The surface this minibinder covers is built from strands and the loops around them, and it mixes nonpolar side chains, charged ones and exposed backbone. It belongs to a putative glutathione-dependent formaldehyde-activating enzyme from Alphaproteobacteria.

Target sequence: MTKLTGQCLCGEISFDADGDVPVMANCHCTACRQSTGSAFATLMFMKQTDVNVTGTPKTYQHSSDTGNTMTKSFCGTCGTPMFTQNSAREGMLGLRAGLINEHQEFTPKVNVYTSSKMQATVLDDALPAFEKMPG

Starting binder, 66 residues: QSKKELMAIHVKLFHIGFNKQNKNHEELKKLGEEAYEVQDRIEKGRDEKDVKRLLEIEKRMMELAQ

A model of the two together, with the target as the first chain:
Amino acid sequence: MTKLTGQCLCGEISFDADGDVPVMANCHCTACRQSTGSAFATLMFMKQTDVNVTGTPKTYQHSSDTGNTMTKSFCGTCGTPMFTQNSAREGMLGLRAGLINEHQEFTPKVNVYTSSKMQATVLDDALPAFEKMPG
Amino acid sequence: QSKKELMAIHVKLFHIGFNKQNKNHEELKKLGEEAYEVQDRIEKGRDEKDVKRLLEIEKRMMELAQ
Repeated sequence: MTKLTGQCLCGEISFDADGDVPVMANCHCTACRQSTGSAFATLMFMKQTDVNVTGTPKTYQHSSDTGNTMTKSFCGTCGTPMFTQNSAREGMLGLRAGLINEHQEFTPKVNVYTSSKMQATVLDDALPAFEKMPG
Repeated sequence: QSKKELMAIHVKLFHIGFNKQNKNHEELKKLGEEAYEVQDRIEKGRDEKDVKRLLEIEKRMMELAQ
């Protein structure tokens, strides 16, 4: 059981969550780099039913490289990217780990989509790495 | 099995267990949930019985995901 809280930069959208975090991952795919403007996205996955969101994010939908619908949620006021959802993983919510107030308690378990990693990014050799998704 | 190898197995099983498009999706989901619980125990205090169980789950899930 894990309790988490977080908010966007302006504070209009916040969340609190209590539940299991089966995977925390660094994703280096092009969409994650583009949607954050960062070298990679760190995501904590939780069941959507374990997460309470206050405020109303805006959304943007796009197709993944495997044809699934991805939904990116962000604050319409300050632009903070907050959540991601994958149609193939119904009921799972990806929380942007950079928003988590309790960040000291968590470490990533994996690097995925390293085939699209920024050249300059250095990976932690202790973590498994996959060129795309495992499986 | 190294810690890194066990982490890689867990991530693979998470991905497989939440794929609703597979015909064996319900059994895969149950096994994926057990794999998470087993991996959580391993991270809190490695027990070789848990490592063996995780490997058994991996084998079964790989068979079902064909």

The binder lays its first helix across this surface, with further contacts from the following loop and the second helix. Each round makes one mutation in the working design, the best binder so far, and compares the two. All structures and effects described here are predicted by computation, and none has been checked by experiment.

Round 1 makes F18Q in the first helix, with no appreciable predicted change. Phenylalanine rests against the target's M92, and glutamine keeps that contact while also reaching R89. An aromatic ring seems unnecessary here, but the mutation is not carried forward.

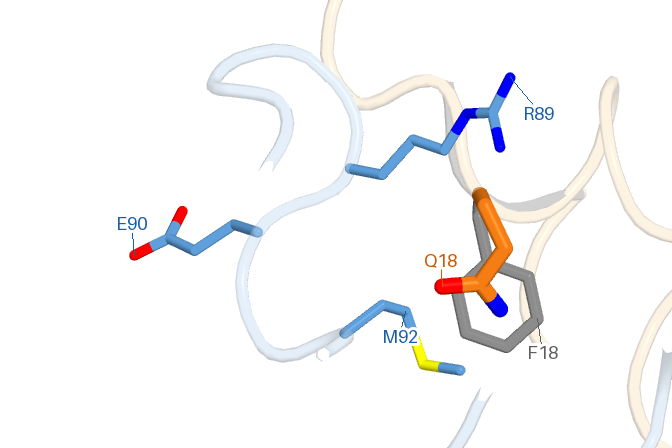
F18Q, with the old side chain in gray, the new one in orange, and target residues R89, E90 and M92 in blue. Each close-up shows one of several predicted models, with close polar atoms joined by dashes; some don't hold up in repeat predictions, and the text doesn't count them.

In round 2, K20R in the binder's loop leaves the prediction about level. Both positive side chains lie against the target's E90 and form a salt bridge with it. The arginine variant adds a hydrogen bond between its backbone and that of target A88, to no evident benefit. Lysine stays.

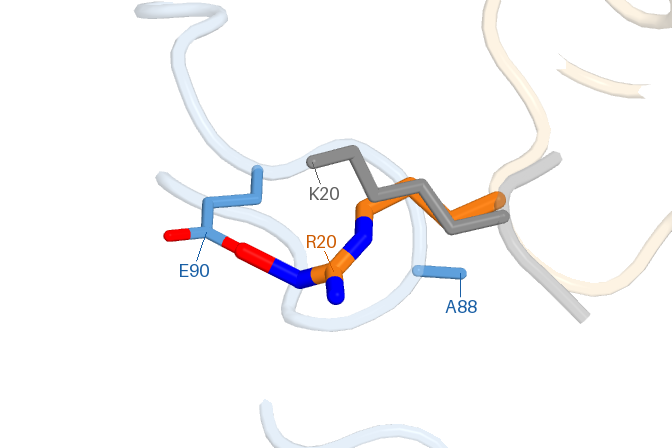
K20R beside target residues A88 and E90.

Round 3 tries A8W in the first helix and gives a large predicted loss. Alanine sits against the target's P128. The tryptophan variant cannot be placed reliably on the target, so its contacts are unknown. A plausible inference is that the bulky ring does not fit where the helix runs so close to the surface.

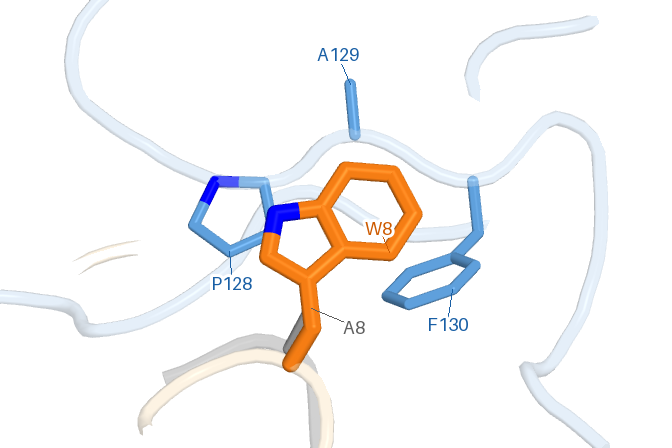
A8W with target residues P128, A129 and F130.

Round 4, H15F in the first helix, brings a large predicted gain. Histidine hydrogen-bonds to the target's R89 and touches M133. Phenylalanine contacts both, bonds to R89 through its backbone, and also reaches V23, F45, P134 and G135. Elsewhere, binder F18 gains a backbone hydrogen bond to R89, and binder K12 loses touch with G135. The nonpolar ring probably fills a largely hydrophobic pocket that the smaller, more polar histidine leaves partly empty. H15F enters the working design.

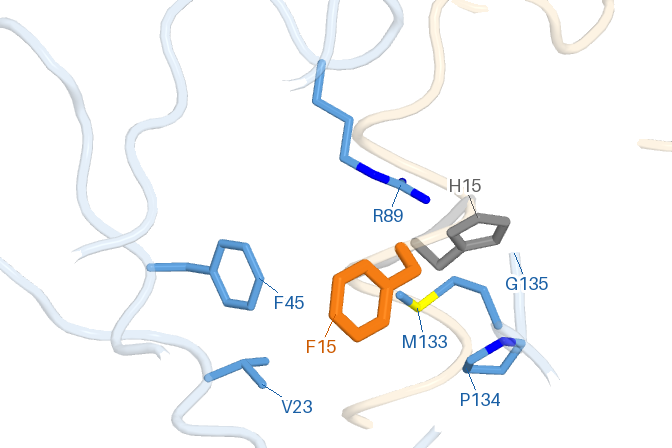
H15F among target residues V23, F45, R89, M133, P134 and G135.

Round 5 makes K20R on this new background, and the predicted effect is neutral. Loop residue K20 now has the backbone bond to target A88 itself. Arginine preserves that bond and the E90 salt bridge, though it lies less closely against E90. Lysine is retained.

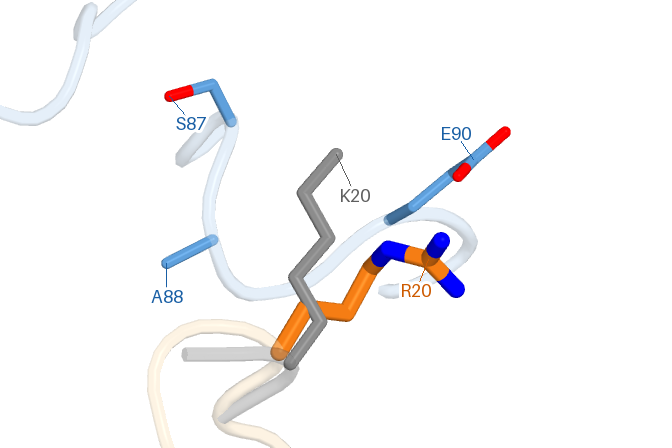
K20R near target residues S87, A88 and E90.

With V11Q, round 6 produces a large predicted loss. Valine, midway along the first helix, meets the target's V110. Glutamine still touches V110 and adds K109, but binder F14 and F15 both lose contact with target F45, and binder H10 loses its hydrogen bond to the P22 backbone. A longer, polar side chain appears to suit this nonpolar spot poorly and to unsettle its neighbours.

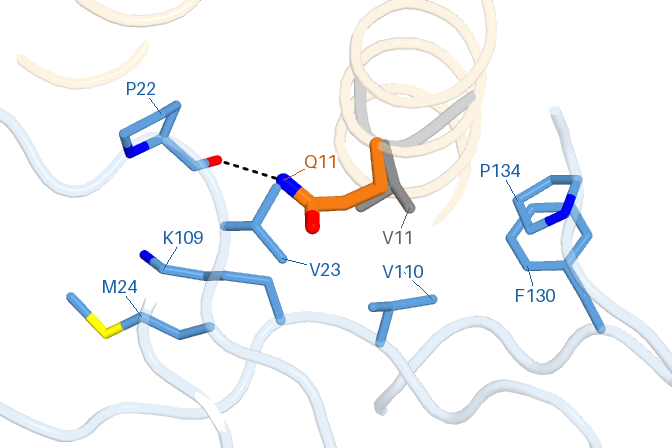
V11Q with target residues including P22, K109, V110 and F130.

Round 7 introduces I16N in the first helix, for neither a predicted gain nor a loss. Isoleucine only grazes the target's P134 and G135, whereas asparagine hydrogen-bonds to the P134 backbone. Meanwhile, binder K12 shifts from target P134 to F130, binder H10 loses its bond to P22, and binder K20 eases away from E90. These changes may offset the new bond, and isoleucine stays.

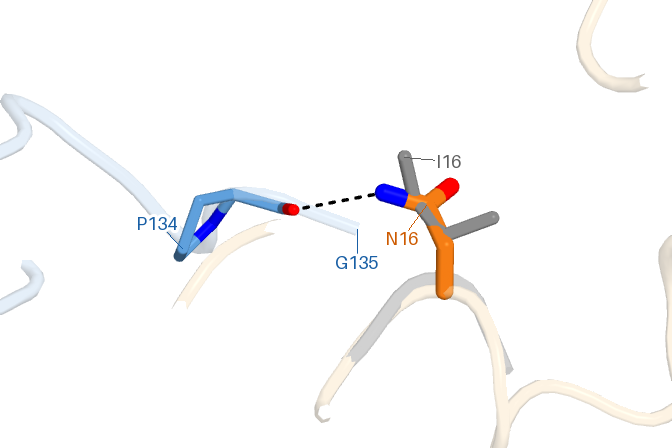
I16N beside target residues P134 and G135.

In round 8, F15Y results in a predicted loss. Tyrosine keeps the contacts with the target's R89 and with M133 through G135, but no longer reaches V23 or F45. Binder K12 also loses P134. The added hydroxyl is probably hard to accommodate against the nonpolar strand residues and displaces the ring.

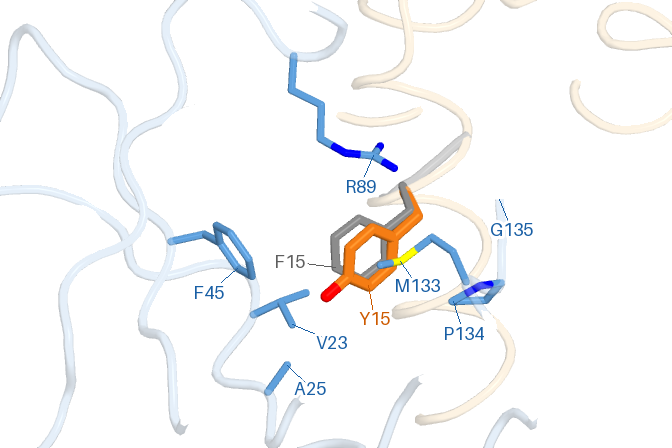
F15Y with target residues including V23, F45, R89 and M133.

A predicted loss follows F15L in round 9. Leucine holds the backbone bond to target R89 and still meets M133 through G135, but misses V23 and F45. Binder F14 loses F45 as well. Hydrophobicity alone seems insufficient, and the pocket may need the reach and flat shape of phenylalanine.

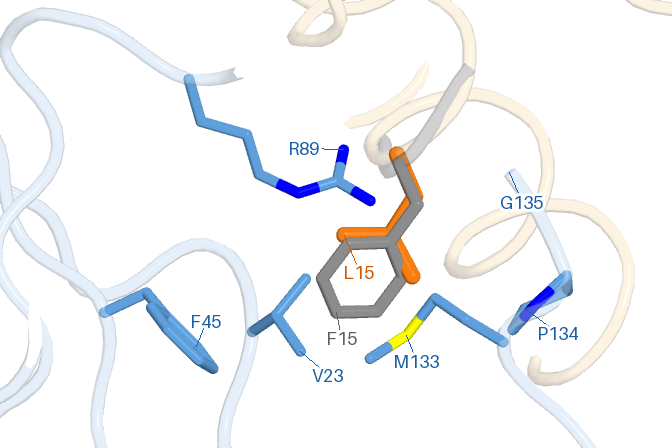
F15L among target residues V23, F45, R89, M133, P134 and G135.

Round 10 moves to the second helix with Y36F, and the prediction is essentially unchanged. Either ring lies against the target's D20 and P22, which suggests that the hydroxyl contributes little. The working design keeps tyrosine.

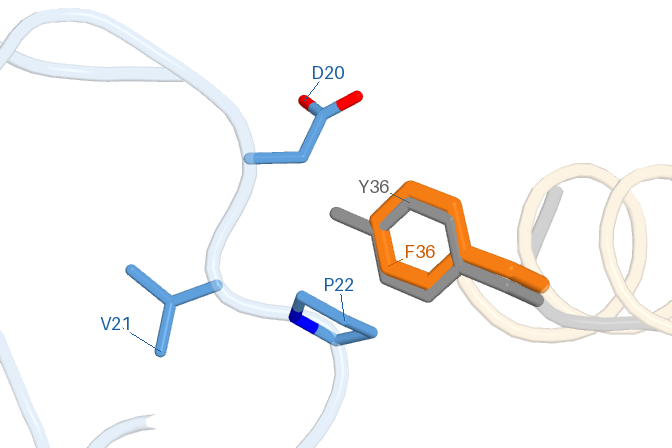
Y36F alongside target residues D20, V21 and P22.

Round 11 makes F18N, near the end of the first helix, and yields a predicted gain. Asparagine keeps the backbone hydrogen bond to target R89 but gives up the contact with M92, and the salt bridge from binder E43 to target K109 disappears. These contacts do not explain the gain. A small polar residue may suit the end of the helix, although the longer glutamine makes no difference in the starting binder. F18N is carried forward with H15F.

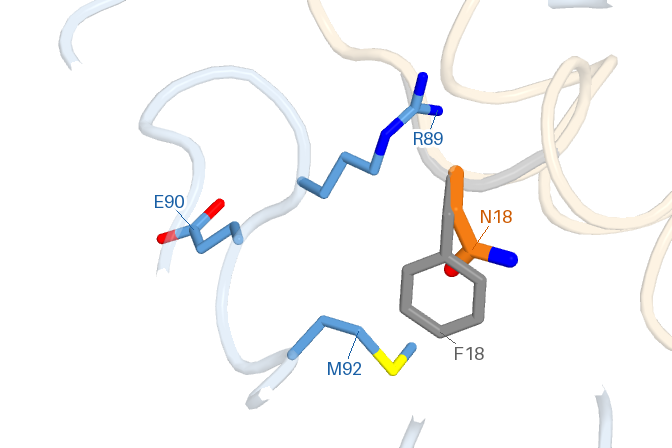
F18N near target residues R89, E90 and M92.

For F15E, in round 12, the predicted loss is large. Glutamate forms a salt bridge with target R89 and touches M133 and P134, but gives up V23, F45 and G135. The backbone bonds from binder positions 15 and 18 to R89 also go, although N18 now touches R89 and binder E43 regains its bridge to K109. The charge pairs apparently cannot repay the cost of replacing the ring with a carboxylate in nonpolar surroundings.

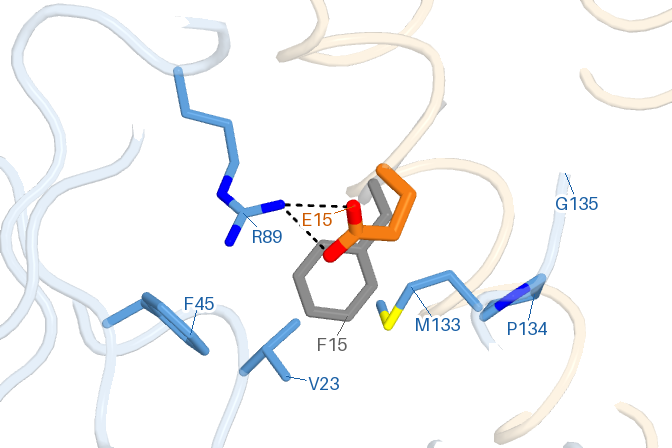
F15E with target residues V23, F45, R89, M133, P134 and G135.

Round 13 puts K20P in the loop, at a large predicted loss. Proline still touches target A88, but lysine's backbone bond to A88 and salt bridge with E90 vanish, as does the bond from binder N18 to R89. Proline has no charge and no backbone NH to donate, and its rigid ring probably reshapes the loop.

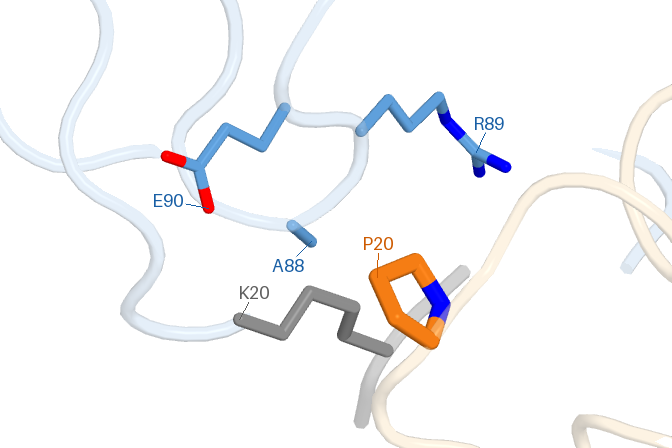
K20P beside target residues A88, R89 and E90.

Round 14 returns to K20R, now alongside N18, and the prediction holds steady. Arginine again lies less closely against target E90 while keeping the salt bridge and the backbone bond to A88. The two positive residues look interchangeable, and lysine remains.

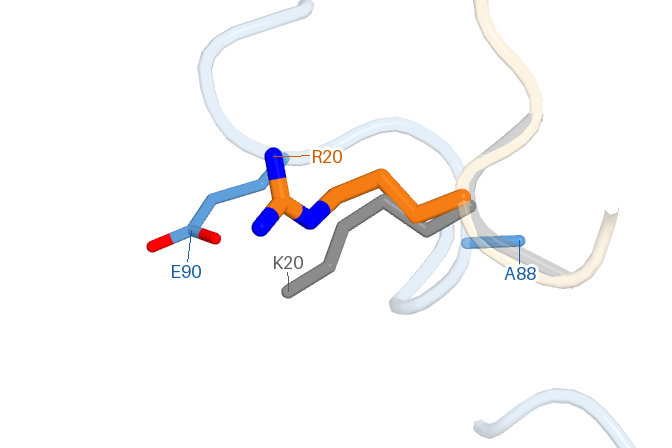
K20R with target residues A88 and E90.

In round 15, F14M in the first helix leads to a predicted loss. Phenylalanine spans the target's P22, V23, F45 and M92, while methionine reaches only P22 and V23. Binder N18 picks up M92 and binder E43 pairs with K109, evidently without making up the difference. A broad, rigid ring seems to cover this patch better than a flexible chain.

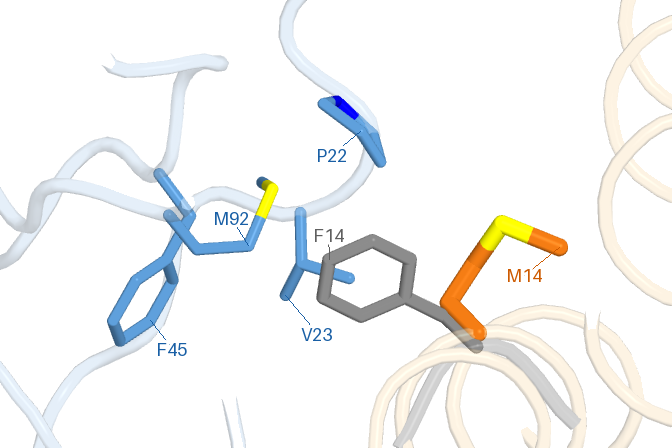
F14M among target residues P22, V23, F45 and M92.

Round 16 tries H10F in the first helix, and the result is a predicted gain. Histidine hydrogen-bonds to the backbone of target P22 and touches K109. Phenylalanine exchanges both interactions for nonpolar contact with P22 and V23. It likely extends the hydrophobic face formed by binder F14 and F15, which may be worth more than a hydrogen bond that competes with water. H10F joins the working design.

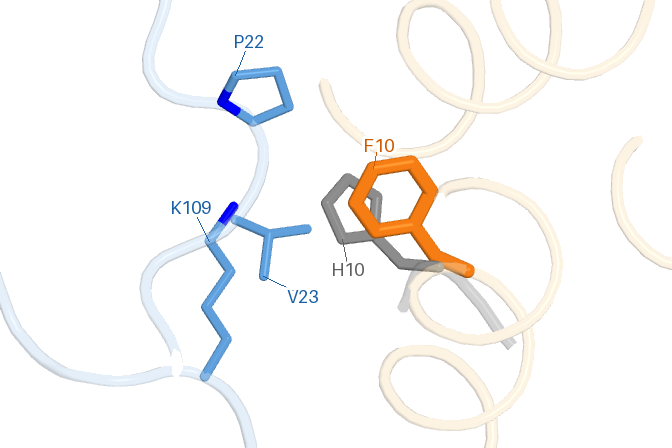
H10F near target residues P22, V23 and K109.

A8G, in round 17, makes little predicted difference. Alanine rests on target P128, whereas glycine only brushes P128 and F130, and binder K20 loses its salt bridge with E90. Taken with the tryptophan result, this suggests that being small matters more at position 8 than making contact. Alanine stays.

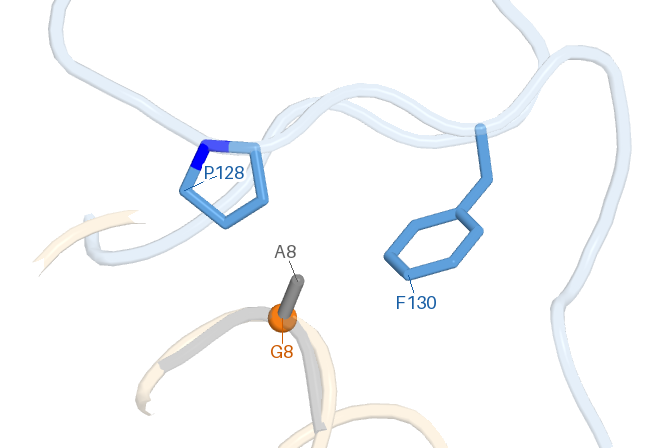
A8G beside target residues P128 and F130.

Round 18 makes F15S and incurs a large predicted loss. Serine keeps the backbone bond to target R89 and adds hydrogen bonds to R89 and the P134 backbone, but all the ring's nonpolar contacts are gone. Binder I16 gains contact with G135, while binder N18 loses its bond to R89. As with glutamate, polar interactions seem a poor substitute for filling the pocket.

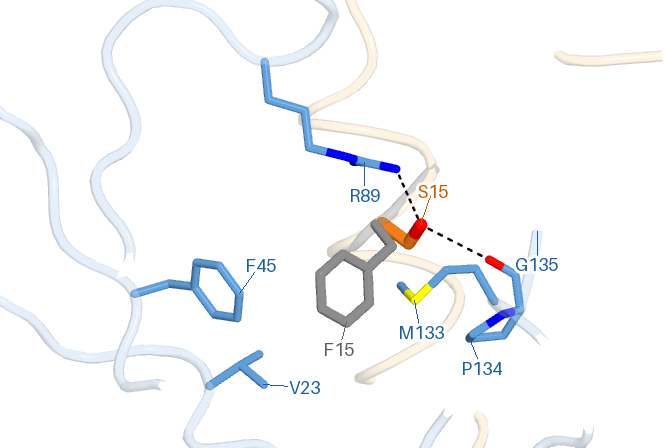
F15S among target residues V23, F45, R89, M133, P134 and G135.

The best design of the series is the one from round 16. It carries H10F, H15F and F18N, shows a large predicted gain over the start, and has a confidently modelled interface. In that model, binder N18 touches target M92, and binder Q21 hydrogen-bonds to target N68.

Final binder: QSKKELMAIFVKLFFIGNNKQNKNHEELKKLGEEAYEVQDRIEKGRDEKDVKRLLEIEKRMMELAQ

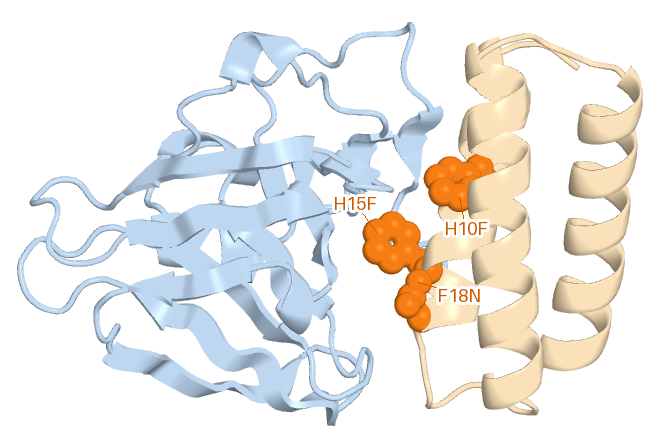
The whole final complex, with the target in pale blue, the binder in pale orange, and side chains that differ from the start as orange spheres.

What the predictions favor against this target is a helix that presents a nonpolar face to P22, V23, F45, M92 and V110. Binder position 15 has the clearest preference, for phenylalanine: tyrosine and leucine fall short, and histidine, glutamate and serine fall far short. Phenylalanine is also favored over methionine at 14 and over histidine at 10. Beside these rings, the models prefer compact, nonpolar valine at 11 and a small residue at 8.

Toward the target's loop from A88 to E90, they favor asparagine at binder position 18 and lysine or arginine at 20, with the backbone free to form hydrogen bonds. Position 16 accepts isoleucine or asparagine, and position 36 accepts tyrosine or phenylalanine. The changes to avoid, by these predictions, are a bulky residue at 8, a longer polar one at 11, proline at 20, and any trade of the ring at 15 for a hydrogen bond or salt bridge.